Designing a minibinder against a bacterial acyl-CoA thioester hydrolase

The target is a bacterial acyl-CoA thioester hydrolase, an enzyme that cleaves acyl groups from coenzyme A. Its binding site consists mainly of a strand and a neighbouring helix.

Target sequence: MHTLPIQLRFNDIDTMGHVNNAVIMEFFDLGKARFFHECGFDTDMEDFTVMVVHVEVDFRGQIHLYDNVSVETAVERVGNKSLHLFQRVVKADGTLCAECRTVMSGYSRSAGTSAAIPDAVRALLTA

Starting binder, 64 residues: VDVDVEIENRDGVTRVRISPAEGQPPLDDDLLARTIRALKEGHLFPPADQDARPRPTLALPPSN

The two are predicted to dock like this:
């Protein structure tokens, strides 16, 4: 489980007094990018990358400006060509604010089509 | 590039699903980020008391 603390900003708060749901989706996107970076998976490598085929987000609780929140990221599984991520946004007190499941597919840039996840990449994602 | 977005709101839980529209490639990082930005700027999240319903397909321009 990778954990990324989030620095909330005034612009994250909408006119209803809480963090905009779309901004929470930006937190998930950042948490995923940071997880890949820290595990050593270079999504900009020459030929192989992963691309999103499905995202599902459940927004379960509001976040306010002075809440202390983090994004948690885990790999649920790695298939032959698929990568399944589970993420949560949680407050410091353990309150679950949102959940996100992402399915990504491996892709070869040169072939322009789906590709099996290389063993080296699989090892990074599951280490 | 067309992206399918579904938004529903039930019992205080809002659910968003994002996927490529039919016949479209999977989303790279840029297209996903632009989809999220479009949701934010378009105020597409319903009030908590609306029934769940699919949103229209979002047509986003290419990155360039």
């Amino acid at each position: 489980m990778h954990t990324l603390p989030i620095q909330l900003r005034f612009n994250d708060i909408d006119t209803m007094g809480h963090v905009n749901n779309a901004v929470i989706m930006e937190f998930f996107d950042l948490g995923k990018a940071r997880f890949f970076h820290e595990c050593g998976f270079d999504t900009d490598m020459e030929d192989f990358t992963v691309m999103v085929v499905h995202v599902e987000v459940d927004f379960r609780g509001q976040i306010h400006l002075y809440d202390n929140v983090s994004v948690e990221t885990a790999v649920e599984r790695v298939g032959n060509k698929s990568l399944h991520l589970f993420q949560r946004v949680v407050k410091a007190d353990g309150t679950l604010c949102a959940e996100c499941r992402t399915v990504m597919s491996g892709y070869s840039r040169s072939a322009g089509t789906s590709a099996a996840i290389p063993d080296a990449v699989r090892a990074l994602l599951t280490a | 590039v067309d992206v399918d977005v579904e938004i529903e709101n039930r019992d205080g839980v809002t659910r968003v699903r994002i996927s490529p529209a039919e016949g479209q490639p999977p989303l790279d990082d840029d297209l996903l980020a632009r989809t999220i930005r479009a949701l934010k700027e378009g105020h597409l999240f319903p009030p908590a008391d609306q029934d769940a319903r699919p949103r229209p397909t979002l047509a986003l321009p290419p990155s360039n």

The binder's second strand pairs with the target's strand, which runs from Met51 to Phe59, while its first helix rests against the target's helix around Ala22 and Met25. All structures and outcomes here are computed predictions, not measurements. The starting design is the first running best.

The first mutant has methionine in place of Val13, which touches target Asp58, and arginine in place of Lys40, which contacts target Ala22 and forms a salt bridge with target Glu26. The predicted verdict is neutral, so neither change is kept. Met13 lies against target Arg60. Arg40 retains its bridge and reaches the target's Asn11, Asp12 and Val23, but nearby target Arg9 may repel it.

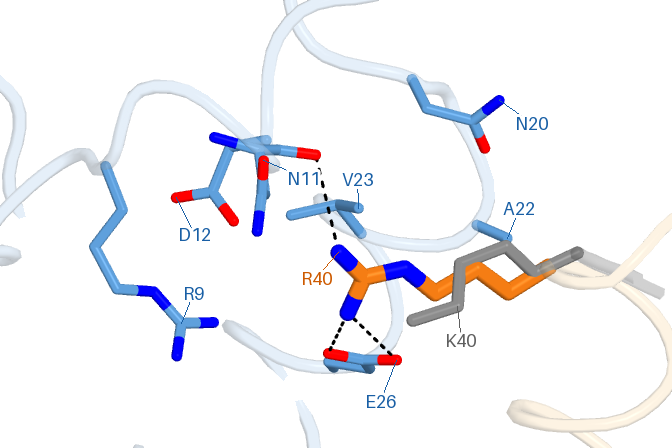
Arginine in place of Lys40, with the old side chain gray, the new one orange and target residues, including Arg9, Asp12 and Glu26, blue. Throughout, dashed lines are the polar contacts of just the one model drawn; the discussion ignores those that don't recur across predictions.

Next come glutamate in place of Pro26, which rests on target Met51 and Val53, and methionine in place of Leu27, whose backbone hydrogen-bonds to target Val52. The modelled interface is likely worse than that of the running best. These contacts all survive, so they do not explain the loss, though a charge may suit this nonpolar patch poorly.

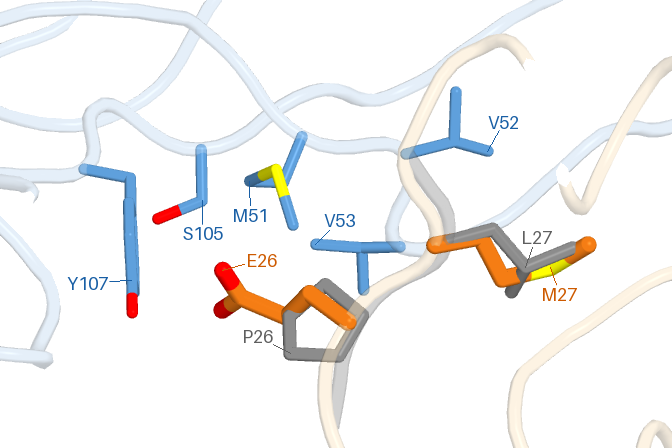
Glutamate in place of Pro26 and methionine in place of Leu27, beside target Met51, Val52 and Val53.

Now take alanine in place of Arg15, which forms salt bridges with target Glu56 and Asp58, and phenylalanine in place of Ile18, which contacts target Met25 and bonds to the backbone of target Val55. Predicted affinity is greatly reduced. Alanine loses both bridges, Phe18 leans on Val55 instead, and binder Val16 and Leu39 also leave Met25. Lost charge pairing and disturbed packing could both contribute.

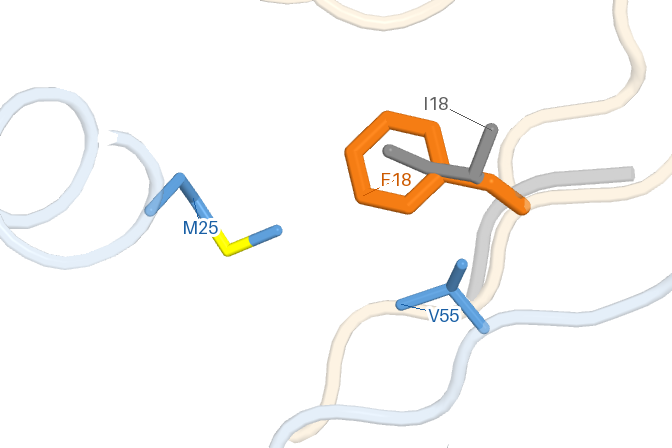
Phenylalanine in place of Ile18, with target Met25 and Val55.

Another mutant has isoleucine in place of Arg17, which touches target His54 and pairs with target Glu56, and alanine in place of Pro26, over target Met51 and Val53. The prediction is parity with the running best, which stands. Ile17 only grazes the target and Ala26 retains just Met51, suggesting that the Arg17 bridge is dispensable.

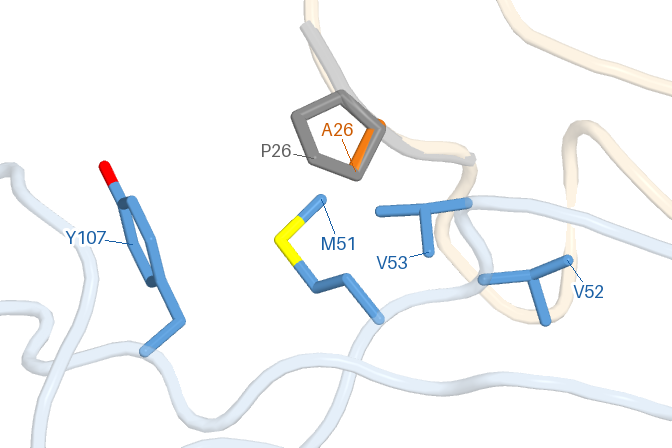
Alanine in place of Pro26, near target Met51 and Val53.

Consider valine in place of Pro26, on that same patch, and valine in place of Lys40, the partner of target Ala22 and Glu26. With these changes, the binder is predicted to fall far below the running best. Val26 retains only Met51, Val40 loses the bridge, and target Met25 loses binder Val16 and Leu39. Since Ala26 gave up the same Val53 contact without evident cost, shortening residue 40 is a plausible culprit.

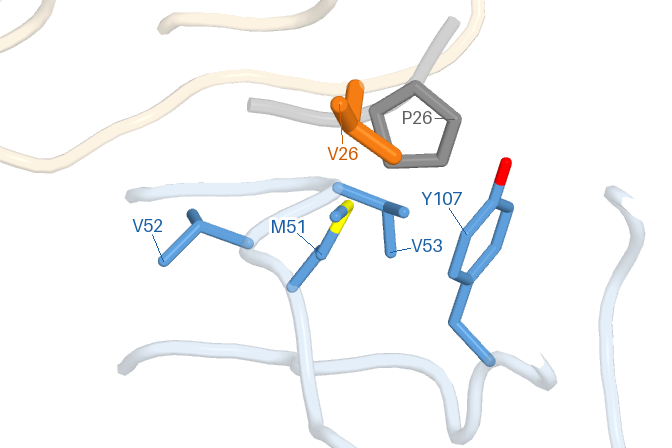
Valine in place of Pro26, near target Met51 and Val53.

The next changes are phenylalanine in place of Val16, which contacts target Met25 and Phe59, and glutamate in place of Leu27, bonded to the backbone of target Val52. The computed verdict is a large loss. Phe16 keeps its partners, but the binder shifts and Glu27 loses the backbone bond. The ring may be too bulky, or the charge may unsettle the loop.

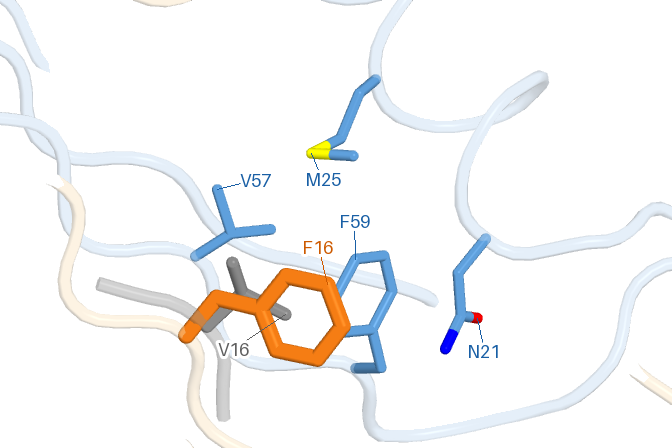
Phenylalanine in place of Val16, with target Met25, Val57 and Phe59.

We turn to asparagine in place of Ile18, which lies on target Met25, and methionine in place of Leu27, opposite target Val52. The predicted interface is far worse than that of the running best. No reliable binding arrangement emerges. Met27 appeared earlier without this collapse, so suspicion falls on putting a polar amide against methionine.

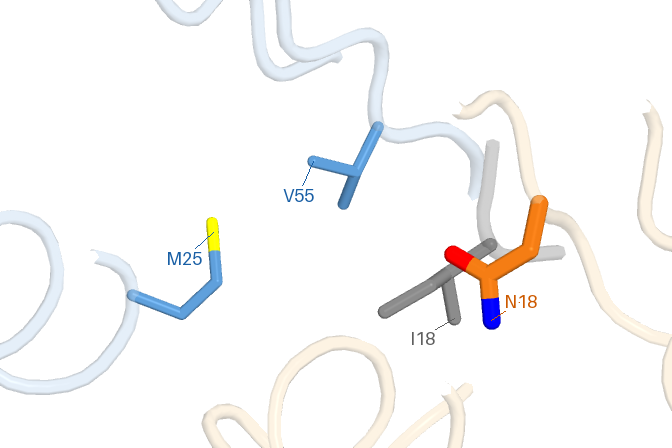
Asparagine in place of Ile18, with target Met25 and Val55.

The following mutant has glutamate in place of Ser19, which only brushes target Val53 and His54, and isoleucine in place of Leu39, which contacts target Met25. Predicted affinity improves, and this becomes the running best. Glu19 lies against His54 and hydrogen-bonds to it, while Ile39 withdraws from Met25 and binder Arg17 leaves target Glu56. The longer reach of glutamate is the likelier benefit, although the changes are not separated.

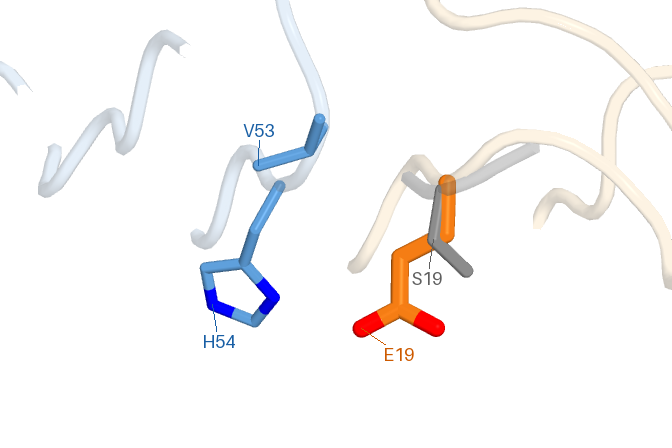
Glutamate in place of Ser19, with target Val53 and His54.

On this new background come alanine in place of Val16, which touches target Met25 and Phe59, and valine in place of Arg17, now resting on target His54. The mutant shows predicted parity and is set aside. Ala16 loses Phe59 but retains Met25 and its backbone bond to target Val57, while Val17 contacts target Glu56. Neither position appears to need bulk.

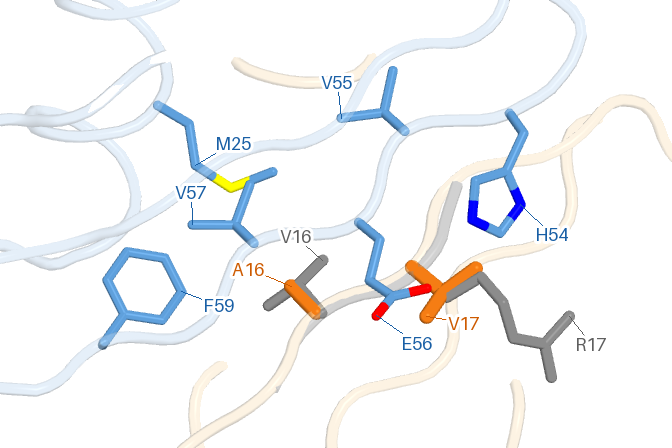
Alanine in place of Val16 and valine in place of Arg17, with target Met25, His54, Glu56 and Phe59.

Alanine in place of Val16, the neighbour of target Met25 and Phe59, is next paired with aspartate in place of Glu6, which has no lasting target contact. The binder is predicted to outperform the running best, and both changes are carried forward. Ala16 again retains Met25 and the backbone bond, and Asp6 stays clear of the target. The contacts do not explain the gain, though a smaller residue 16 might let the strands settle together.

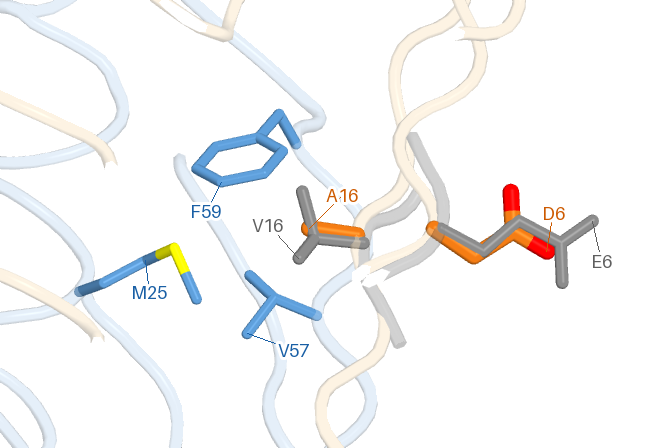
Alanine in place of Val16 and aspartate in place of Glu6, with target Met25, Val57 and Phe59.

Now consider valine in place of Arg15, currently bridged to target Asp58, and isoleucine in place of Leu27, bonded to the backbone of target Val52. The predicted verdict is a loss. Val15 touches target Glu56, Ile27 adds packing on Val52, and binder Arg10 pairs with Glu56. These additions may not repay the missing bridge to Asp58.

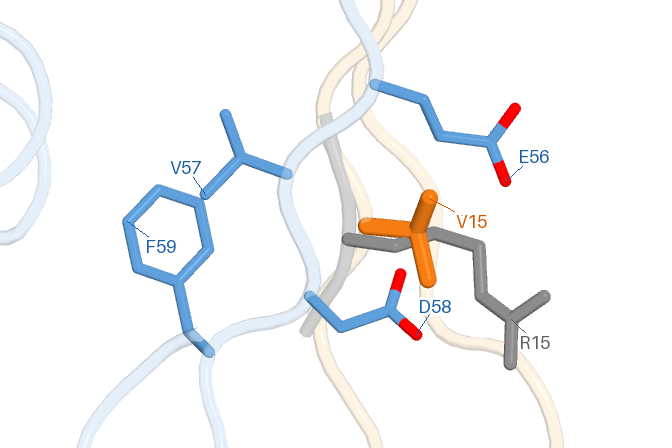
Valine in place of Arg15, with target Glu56 and Asp58.

Next are tryptophan in place of Leu27, opposite target Val52, and serine in place of Lys40, which now lies on target Ala22 and Val23. The modelled interface is likely much worse than that of the running best. The binder finds no dependable placement. Tryptophan may crowd the loop, and serine is probably too short to cover the target's helix.

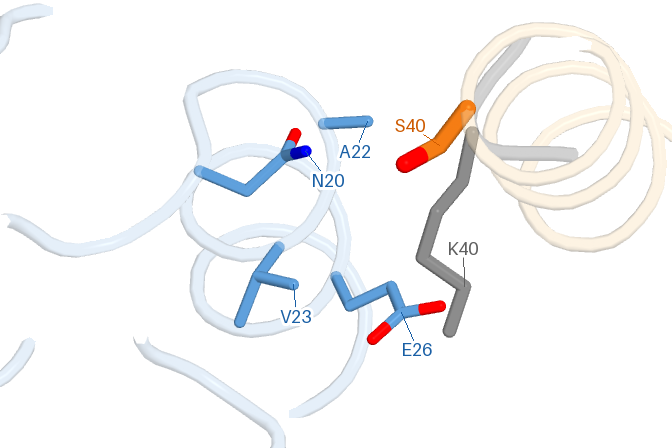
Serine in place of Lys40, overlaid on the earlier design's pose, with target Ala22, Val23 and Glu26.

Another mutant has asparagine in place of Ile36, which contacts the target's Met25, Glu26 and Asp29, and valine in place of Phe45, which covers the target's Asn21, Ala22, Met25 and Phe59. Expected affinity drops sharply. The position of the binder becomes uncertain, plausibly because both changes remove nonpolar surface around Met25.

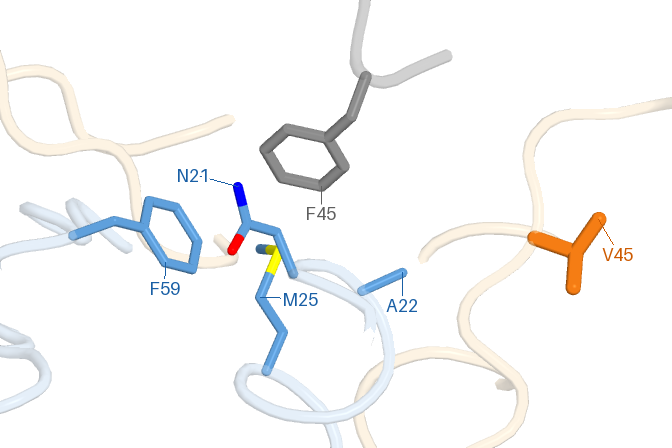
Valine in place of Phe45, overlaid on the earlier design's pose, with target Asn21, Ala22, Met25 and Phe59.

Take valine in place of Ala16, which touches target Met25, and arginine in place of Glu19, which hydrogen-bonds to target His54. The result is a predicted affinity loss. Val16 regains target Phe59, but Arg19 scarcely reaches His54 and binder Arg17 leaves it too. This fits a useful role for Glu19, although valine may share the blame.

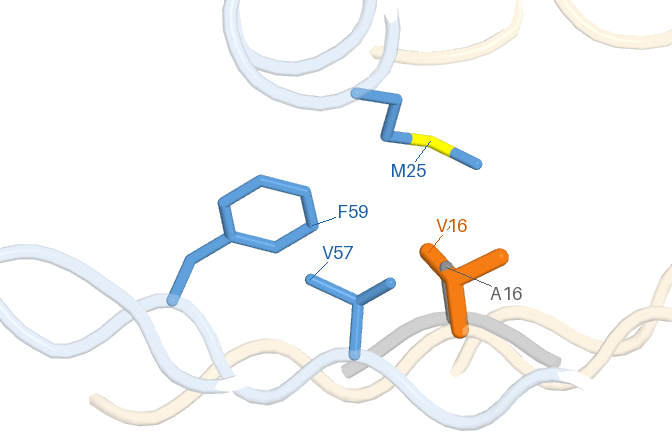
Valine in place of Ala16, with target Met25, Val57 and Phe59.

Valine in place of Ala16, beside target Met25, is then combined with threonine in place of Arg17, which rests on target His54. The binder is predicted to underperform the running best. Val16 again reaches target Phe59, while Thr17 makes little contact. Earlier replacements of Arg17 were tolerated, so this hints that alanine suits position 16 better.

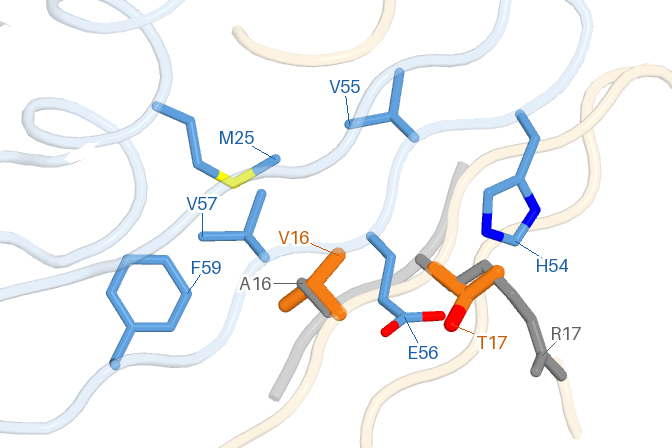
Valine in place of Ala16 and threonine in place of Arg17, with target Met25, His54 and Phe59.

Now come leucine in place of Pro26, over target Met51 and Val53, and histidine in place of Lys40, on target Ala22 and Val23. The computed verdict is a loss. Leu26 retains both partners, whereas His40 retains only Ala22. Reduced reach at position 40 or the loss of proline's rigidity could be responsible.

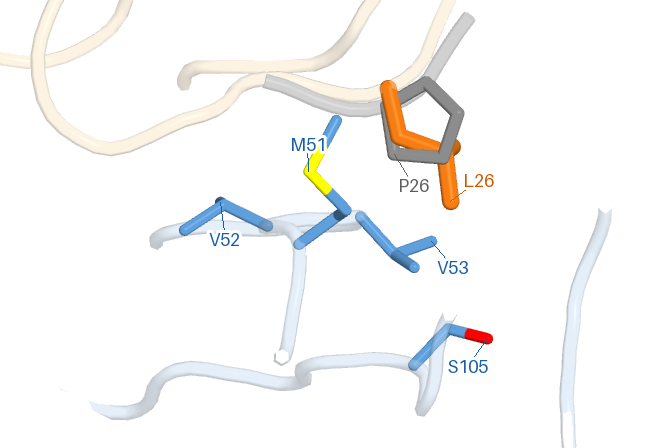
Leucine in place of Pro26, with target Met51 and Val53.

Leucine in place of Pro26, on the same patch, also appears with lysine in place of Arg15, the partner of target Asp58. The predicted interface is far worse than that of the running best. Leu26 keeps its contacts and Lys15 keeps the bridge, but the lysine sits near target Arg60, and binder Ala16 loses target Met25. Charge repulsion may contribute, and a positive charge alone may not substitute for arginine.

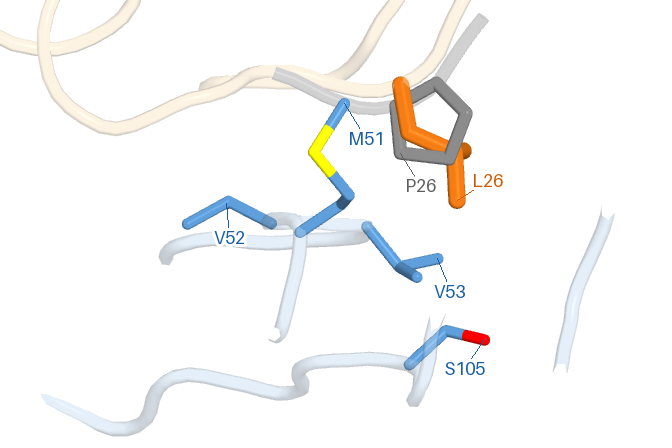
Leucine in place of Pro26, near target Met51, Val52 and Val53.

Consider leucine in place of Ile18, which contacts target Met25 and bonds to the backbone of target Val55, and glutamine in place of Asp28, which grazes target Met51. Predicted affinity is greatly reduced. Leu18 retains both interactions and Gln28 settles against Met51, so the contacts leave the loss unexplained. Isoleucine's branching near the backbone may suit the strand better.

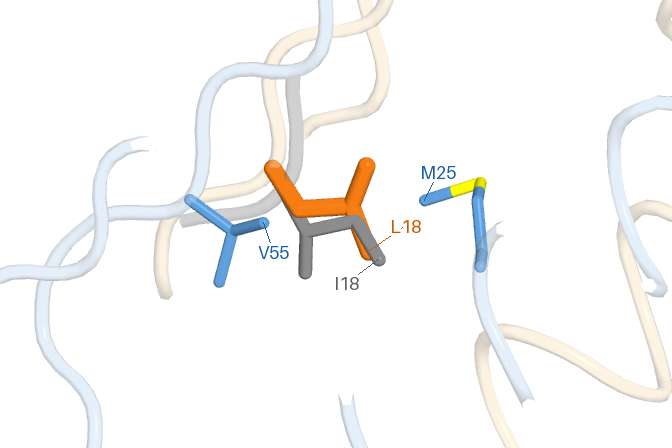
Leucine in place of Ile18, with target Met25 and Val55.

The best design overall carries Asp6, Ala16, Glu19 and Ile39. It is predicted to bind far better than the start, with a confidently modelled interface.

Final sequence: VDVDVDIENRDGVTRARIEPAEGQPPLDDDLLARTIRAIKEGHLFPPADQDARPRPTLALPPSN

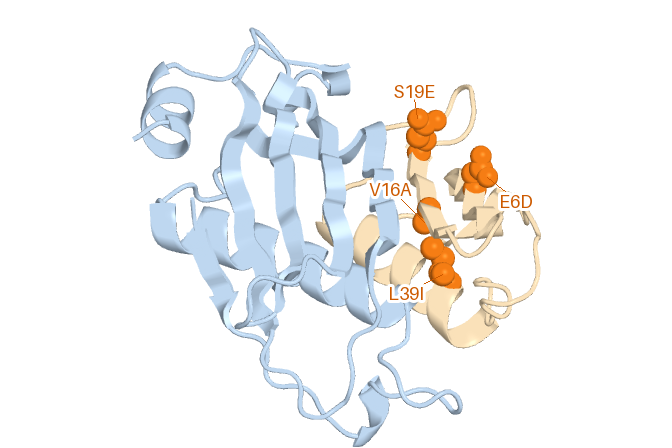
The final complex, with the target pale blue, the binder pale orange and side chains that differ from the start as orange spheres.

The predictions favor a binder that extends the target's sheet, with backbone bonds from binder positions 14, 16, 18 and 27 to the target's Phe59, Val57, Val55 and Val52. They favor nonpolar cover around target Met25, supplied by a small Ala16, a branched Ile18, and Ile36 and Phe45. Along the strand, they favor binder Arg15 opposite target Asp58 and binder Glu19 opposite target His54, while position 17 is more forgiving. Binder position 40 appears to need a long, positive side chain across target Ala22 and Val23, and position 26 a compact proline or alanine by target Met51.

Because every mutant carries two changes, these preferences remain inferences. The predictions argue against polar residues or added rings at binder positions 16, 18 and 36, as far as these were tried, and against shortening Arg15, Lys40 or Phe45. They also favor leaving binder Leu27 alone, since every mutant that replaces it fares worse.